# Shaping a nanobody against ribose 5-phosphate isomerase B

The target is ribose 5-phosphate isomerase B from Bacillota, an enzyme that interconverts ribose 5-phosphate and ribulose 5-phosphate.

Target sequence: MRIVVASDHGGFEYKNEIRRHLEKRGFQVLDVGTFSNESVNYPDYAAAAAKKVANGDADRGILVCTSGEGVMIAANKIKGVRAGIGYNDTVSRLLREHNDANVISFGQKFMELDDVIRRVDIFLETPFNGGRHANRVEIIKNIEKDK

Starting nanobody: QVQLVESGGGLVQAGGSLRLSCAASGRTSILVAMGWFRQAQGKEREFVATIHLVVPKTYYTNSVKGRFTISRDDATNTVYLQMNSLKPEDTAIYYCAAIGYGSSPRPGDEKSYKYWGQGTQVTVSS

Predicted starting complex, target first:
């Protein structure tokens, strides 16, 4: 499984810890930045990671900013991406099971690192359930086509 | 899986200009950044410049700022290093390098670069 990670400066430390955790677990990780604590525009990095998922260059994306909201919003503008915020363990599982989400986001300022790491593992290990949920995902895909 | 091929090296008089090219081939969609390092005879390899491939960001070592410009052509997967106002101290083998999957990406750290070209010689005569 290939994973892309990105953050702005507000998520930089958590992104690096997530990357280290995943590499220790044997994942291939593509880190598109940011590369330091210097202020950057979060939509650039969120879109860069989201495009890697949309193009099939990565299987999953993990995004971090201050609240998790901005990177999720920007990622969802990329066709083929379904991003959600991992604000607890249950939601991190349901993003996969029900929504076929391929990107998860976190807020470095509002979430504990150990919780984020656990939710990353949940997100990456949880399969999509299919069935009636596949029809709802198809409706989401059709919304993208109307643009 | 990724190959990097440099070109454009040669002999030039001090004050002159030269443009290096690095063409990437193979599975280039896994690349995040491409850049240049150089190694003068008897010295350690040093960072020169890097361009991010997916966001508008460039990085330069201080000794080349204002003289060297890194750019890219996405249609050809090629990165260029335009070298102006060349000095004898710029004489070195110039290596193209790229960041992809793996370690923490720091543009000035050669350990971040997993893919390397064979190098092209630049010689600046006084």
């Amino acid at each position: 499984m290939r994973i892309v990670v990105a953050s702005d400066h507000g998520g930089f430390e958590y992104k690096n810890e997530i990357r280290r955790h995943l590499e220790k677990r044997g994942f291939q990780v593509l880190d598109v930045g940011t590369f330091s604590n210097e202020s950057v525009n979060y939509p650039d990095y969120a879109a860069a990671a989201a495009k890697k998922v949309a193009n099939g260059d990565a299987d999953r994306g993990i995004l971090v900013c201050t609240s998790g909201e901005g990177v999720m919003i920007a990622a969802n503008k990329i066709k083929g991406v379904r991003a959600g915020i991992g604000y607890n363990d249950t939601v991190s599982r349901l993003l996969r099971e029900h929504n076929d989400a391929n990107v998860i986001s976190f807020g470095q300022k509002f979430m504990e690192l150990d919780d984020v790491i656990r939710r990353v593992d949940i997100f990456l290990e949880t399969p999509f359930n299919g069935g009636r949920h596949a029809n709802r995902v198809e409706i989401i895909k059709n919304i993208e086509k109307d643009k | 899986q990724v190959q990097l091929v440099e070109s454009g090296g040669g002999l030039v008089q001090a004050g002159g200009s030269l443009r290096l090219s690095c063409a990437a081939s193979g599975r280039t969609s896994i690349l995040v950044a491409m850049g240049w390092f150089r190694q003068a005879q008897g010295k350690e390899r040093e960072f020169v410049a890097t361009i991010h491939l997916v966001v508008p960001k460039t990085y330069y070592t201080n000794s080349v700022k204002g003289r060297f410009t890194i750019s890219r052509d996405d249609a050809t997967n090629t990165v260029y290093l335009q070298m102006n106002s060349l000095k004898p101290e710029d004489t070195a083998i110039y290596y193209c390098a790229a960041i992809g999957y793996g370690s923490s990406p720091r543009p000035g750290d050669e350990k971040s670069y997993k893919y390397w070209g064979q190098g092209t010689q630049v010689t600046v005569s006084s």

The target site combines a strand (Q28 to D31), a loop carrying hydrophobic V32 and F35, and a helix face (D44, Y45, A48, K52), bordered by charged residues such as R19 and D57. Numbering is sequential along each chain and follows no antibody scheme. All structures and binding effects here are computed and would need testing by experiment.

Each variant is compared with its parent, the best design so far. Substitutions are always in the binder.

## 1. S29->R + G102->W + P105->Y

In CDR1, S29 hydrogen-bonds to target K52 and D57. In CDR3, G102 lies near target R19, E23 and V29, while P105 rests against target D31 and F35.

Predicted affinity is far lower, and no reliable binding pose emerges. Three larger side chains may crowd the interface, though their effects cannot be separated.

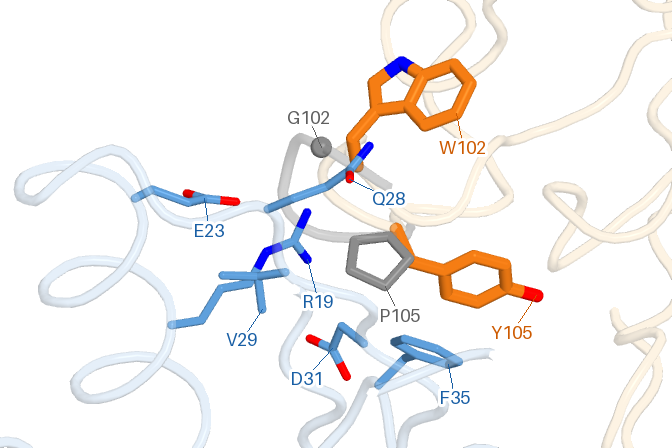
G102->W + P105->Y near target R19, V29, D31 and F35, with old side chains gray, new ones orange and target residues blue. The close-ups each come from a single predicted structure, whose polar contacts are dashed; the text counts only contacts that most of the models share.

## 2. L31->Y + H52->N + R106->L

H52 in CDR2 hydrogen-bonds to the backbone of target V32 and leans on target F35. L31 grazes target K52, and R106 has no stable partner.

This variant is predicted to bind much worse. Yet N52 keeps both interactions, Y31 loses only a faint contact, and L106 brushes F35. Binder K57 even gains a salt bridge to target E38, so the contacts do not explain the loss.

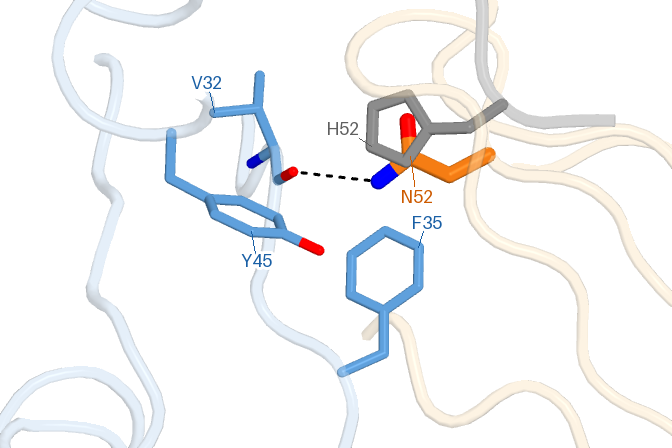
H52->N beside target V32, F35 and Y45.

## 3. P56->Y + P107->G

P56 lightly touches target D44, and P107 sits against target F35.

The pair is predicted to weaken binding sharply, leaving the binder's placement uncertain. Proline restricts the backbone, so removing two may loosen CDR2 and CDR3.

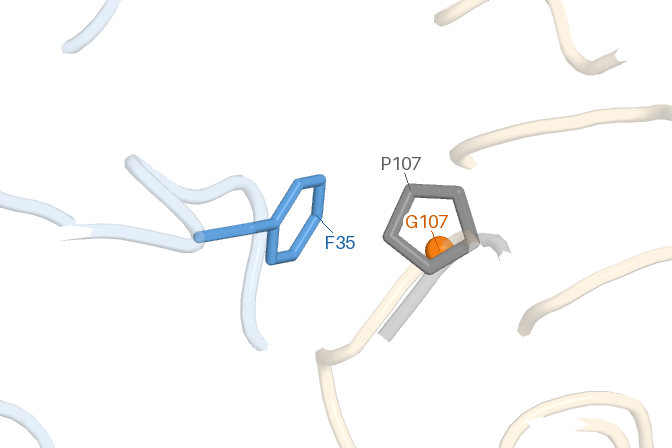
P107->G beside target F35.

## 4. L31->F + Y59->H + G100->D

The old residues make only glancing contacts, with target K52, F35 and L30 respectively.

Predicted affinity is lower. H59 grazes target E38, while F31 and D100 find no lasting partner. The binder shifts, its S29 losing the bond to target K52 and its V32 leaving target L30 and V32. Peripheral substitutions can apparently disturb central contacts.

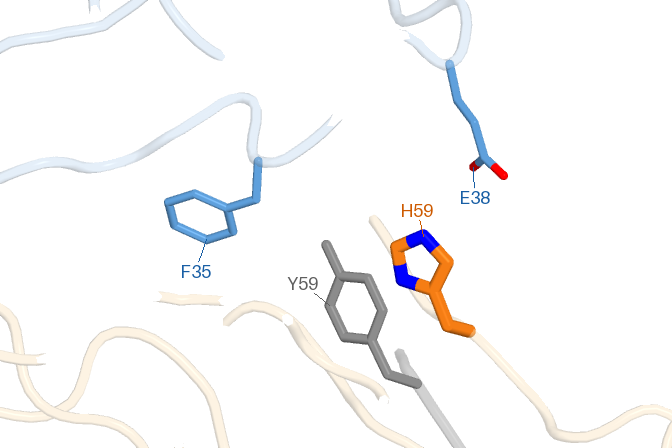
Y59->H near target F35 and E38.

## 5. V32->Y + Y59->R

Binder V32 nestles against target L30 and V32, while Y59 skims target F35.

The predicted result is far worse binding, with no dependable pose. Tyrosine may be too large for a hydrophobic patch that accommodates valine.

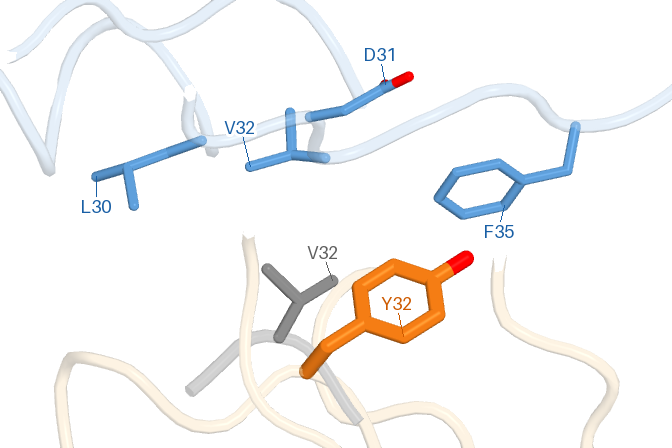
V32->Y among target L30, D31, V32 and F35.

## 6. V54->D + Y101->W + S104->A

V54 contacts target A48, Y101 lies along target Q28, V29 and L30, and S104 hydrogen-bonds to target R19.

Together these substitutions are predicted to strengthen binding, and the variant becomes the parent. D54 still contacts A48 and adds a salt bridge to target K52. W101 covers the same strand and reaches target R2, while binder K57 pairs with target E38. A104 gives up the hydrogen bond. Better charge pairing and broader aromatic contact plausibly outweigh that loss, although no single substitution can be credited.

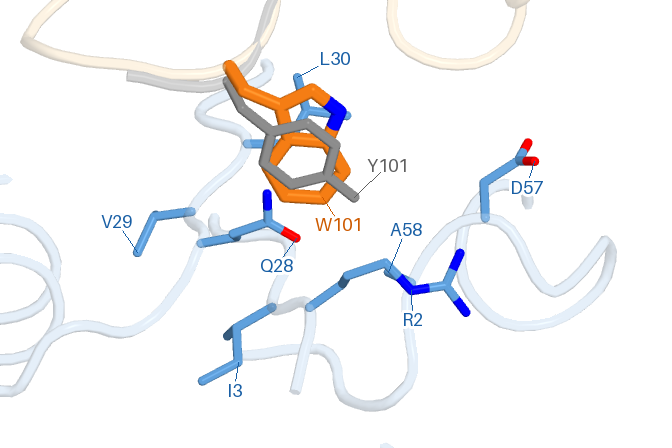
Y101->W near target R2, Q28, V29 and L30.

## 7. V32->P + D54->E + P105->L

Binder V32 meets target L30 and V32, D54 engages target A48 and K52, and P105 contacts target D31 and F35.

Predicted affinity falls steeply. P32 and E54 preserve their predecessors' contacts, including the salt bridge, but L105 only brushes target R19 and F35. Leucine may fit poorly here, or proline may strain CDR1.

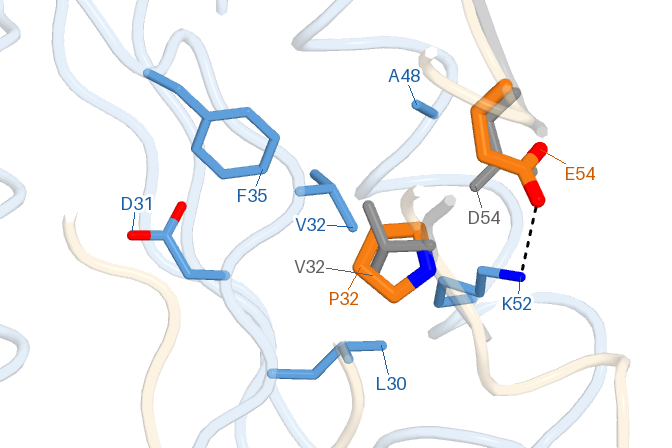
V32->P + D54->E near target L30, V32, A48 and K52.

## 8. S29->I + H52->I

S29 hydrogen-bonds to target K52 and D57. H52 bonds to the backbone of target V32 and touches target F35.

The variant is predicted to bind far worse and has no convincing pose. Isoleucine's side chain cannot form hydrogen bonds, which probably makes it a poor replacement for these polar residues.

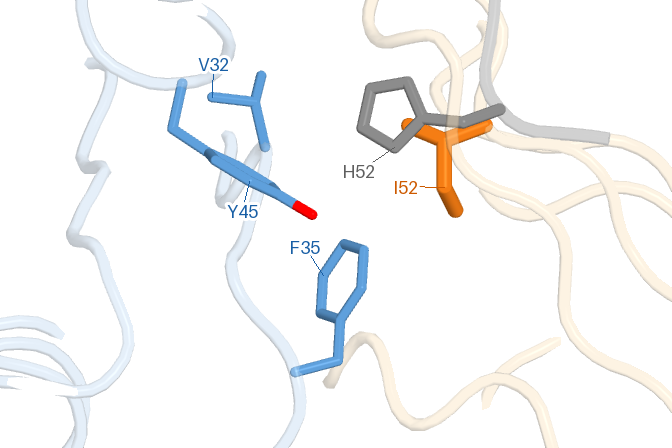
H52->I beside target V32, F35 and Y45.

## 9. V32->H + D54->Y + W101->E

Binder V32 contacts target L30 and V32, D54 pairs with target K52, and W101 covers target R2 and Q28 to L30.

Much weaker binding is predicted, and the pose is unresolved. Removing a salt-bridging charge while making two packing residues more polar likely undermines several contacts at once.

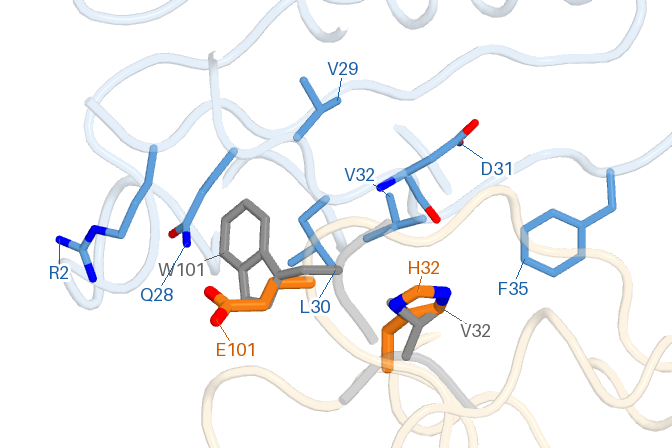
W101->E + V32->H near target R2, Q28, L30 and V32.

## 10. W101->D + G102->I + A104->Q

W101 covers the target strand, G102 makes a backbone-to-backbone hydrogen bond with target V29, and A104 grazes target R19.

Predicted affinity is much lower. D101 scarcely reaches the strand, I102 bonds through its backbone to R19 instead of V29, and Q104 makes only faint contacts. Binder S103 gains a hydrogen bond to target E23, apparently too little to replace the hold on the strand.

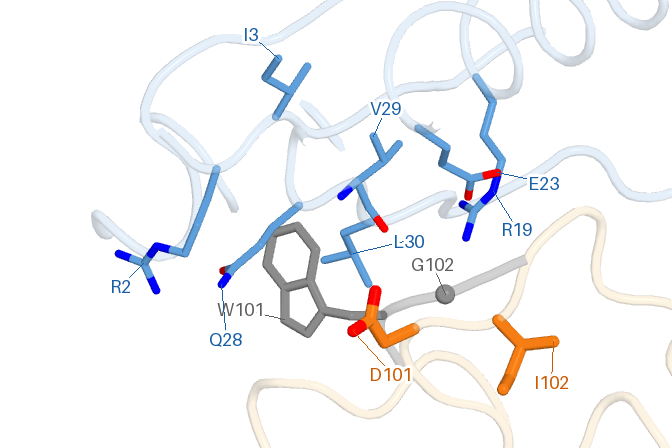
W101->D + G102->I near target R19, Q28, V29 and L30.

## 11. W101->Q + P105->F

W101 spans target R2 and Q28 to L30, while P105 abuts target D31 and F35.

These changes are predicted to weaken binding greatly. Q101 contacts target L30 and D31, bonding to the latter's backbone, and F105 retains F35. However, the pose moves and binder V32 leaves target L30 and V32 for F35. The aromatic ring at 101 may help keep the loops aligned.

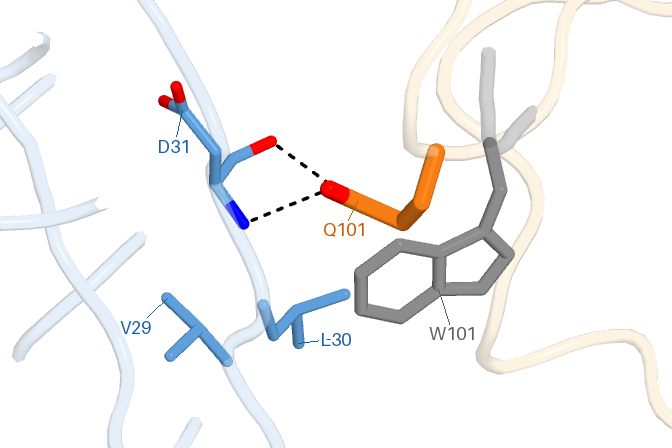
W101->Q near target V29, L30 and D31, with the old binder overlaid on the new pose.

## 12. H52->L + V55->N

H52 bonds to the target backbone at V32 and touches target F35. V55 lies against target D44 and Y45.

The variant is predicted to bind much worse, with no trustworthy placement. Leucine cannot supply histidine's hydrogen bond, and polar asparagine may suit the helix face less well than valine.

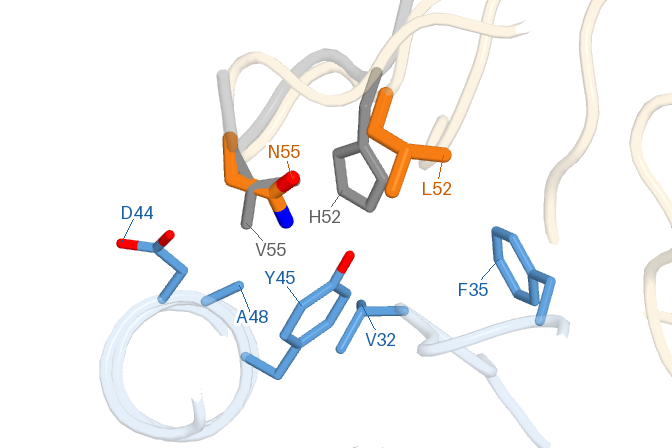
V55->N + H52->L near target V32, F35, D44 and Y45.

## 13. S29->L + P105->F

S29 bonds to target K52 and D57, and P105 rests on target D31 and F35.

Predicted affinity is far below the parent's, and no clear pose forms. Loss of serine's hydroxyl and added bulk at either position are plausible causes.

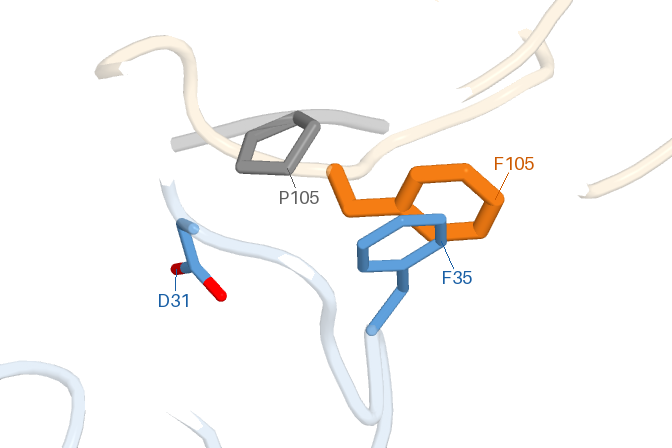
P105->F beside target D31 and F35, with the variant overlaid on the parent's pose.

## 14. G100->L + W101->T + P107->I

G100 skims target L30, W101 covers the target strand, and P107 contacts target F35.

A large loss of affinity is predicted. T101 retains only L30, while L100 and I107 make no persistent contact. Binder G102 also loses its bond to target V29, suggesting that CDR3 sits less snugly along the strand.

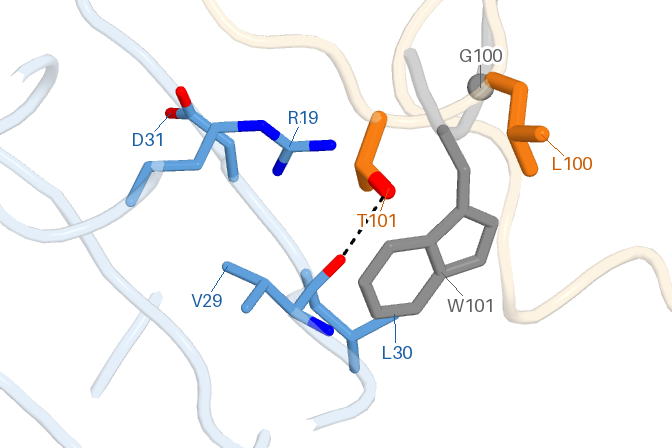
W101->T + G100->L near target V29, L30 and D31, with the old binder overlaid on the new pose.

## 15. W101->Y + P105->G

W101 lies across target R2, Q28, V29 and L30, and P105 meets target D31 and F35.

This variant is predicted to bind better and becomes the parent. Y101 keeps tryptophan's partners and adds a hydrogen bond to the backbone of target D57, which also gains a salt bridge from binder R27. G105 only grazes F35, and binder H52 stops packing against it.

The starting design had Y101 without this hydrogen bond, so context matters. Glycine's flexibility may let CDR3 settle differently, but neither substitution is tested alone.

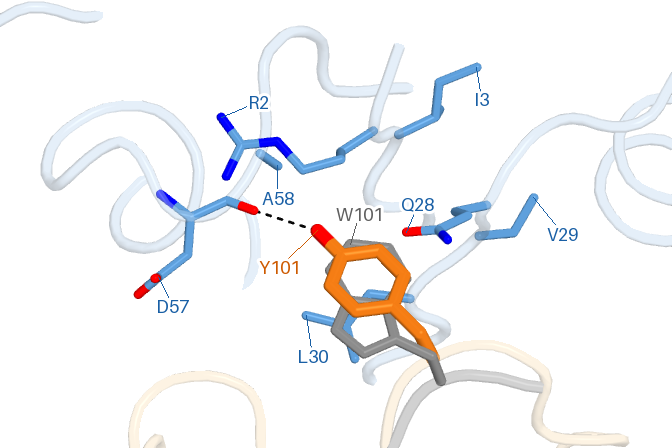
W101->Y near target R2, Q28, L30 and D57.

## 16. V32->R + S103->Y + P107->Y

Binder V32 now contacts target L30, V32 and F35. S103 brushes target R19 and E23, and P107 rests on target F35.

Binding is predicted to weaken severely, with no reliable pose. Arginine brings charge to a hydrophobic patch, and the tyrosines may add crowding.

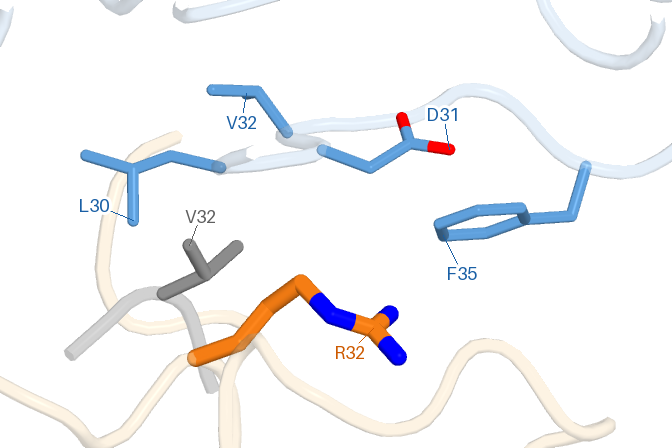
V32->R among target L30, D31, V32 and F35.

## 17. R27->K + S29->R + V32->E

R27 pairs with target D57 despite lying near the like charge of target R2. S29 bonds to target K52 and D57, and binder V32 occupies the hydrophobic patch.

Predicted affinity is far lower and the placement uncertain. Lysine preserves the charge at 27, so burying glutamate or replacing the small serine seems the likelier cause.

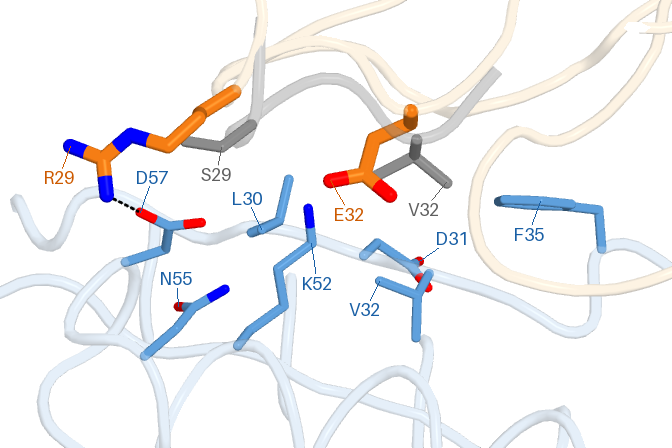
V32->E + S29->R near target L30, V32, K52 and D57.

## 18. P56->A + Y101->K + S103->K

Y101 covers target R2 and the strand and bonds to target D57. P56 grazes target D44, and S103 lies near target R19 and E23.

The variant is predicted to bind much worse. K101 retains only target Q28, A56 has no stable contact, and K103 remains peripheral. Lost aromatic packing probably contributes, perhaps along with repulsion from the target's arginines.

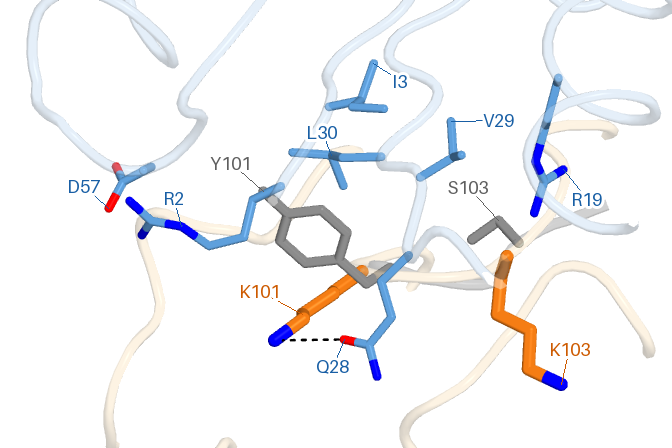
Y101->K + S103->K near target R2, R19, Q28 and D57.

## What this target wants from a binder

The best design is variant 15, which is predicted to bind far better than the start and has a confidently modelled interface. It carries V54->D + S104->A + P105->G, with position 101 back at tyrosine.

Final nanobody: QVQLVESGGGLVQAGGSLRLSCAASGRTSILVAMGWFRQAQGKEREFVATIHLDVPKTYYTNSVKGRFTISRDDATNTVYLQMNSLKPEDTAIYYCAAIGYGSAGRPGDEKSYKYWGQGTQVTVSS

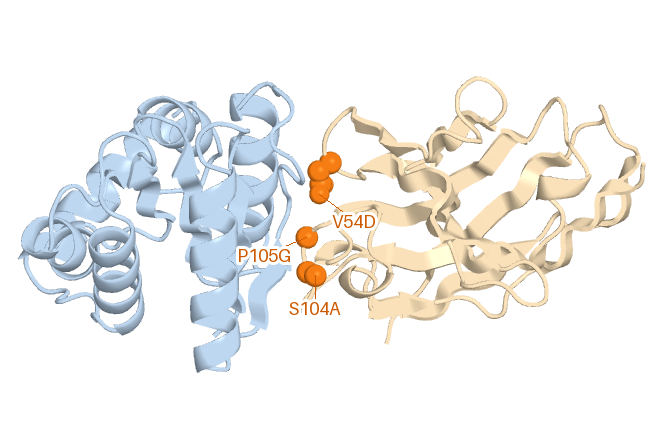
The final complex, with the target pale blue, the binder pale orange and side chains that differ from the start as orange spheres.

Because every variant combines substitutions, preferences at single positions are inferences. Along the target strand, the predictions favor an aromatic residue at binder 101, followed by G102 bonding to the backbone of target V29. The target's L30, V32 and F35 patch suits compact nonpolar side chains, supplied by binder V32 and P107, while binder V55 covers target D44 and Y45.

Polar contacts surround this core. Small, hydroxyl-bearing binder S29 bonds to target K52 and D57, and binder H52 offers a hydrogen bond to the target backbone. Binder D54, K57 and R27 meet opposite charges on target K52, E38 and D57 respectively.

The predictions disfavor bulk at binder 29 and 105, bulk or charge at 32, aliphatic residues at 52, non-aromatic residues at 101, and replacement of P107. They favor adding complementary charges at the rim while keeping the strand and hydrophobic patch covered.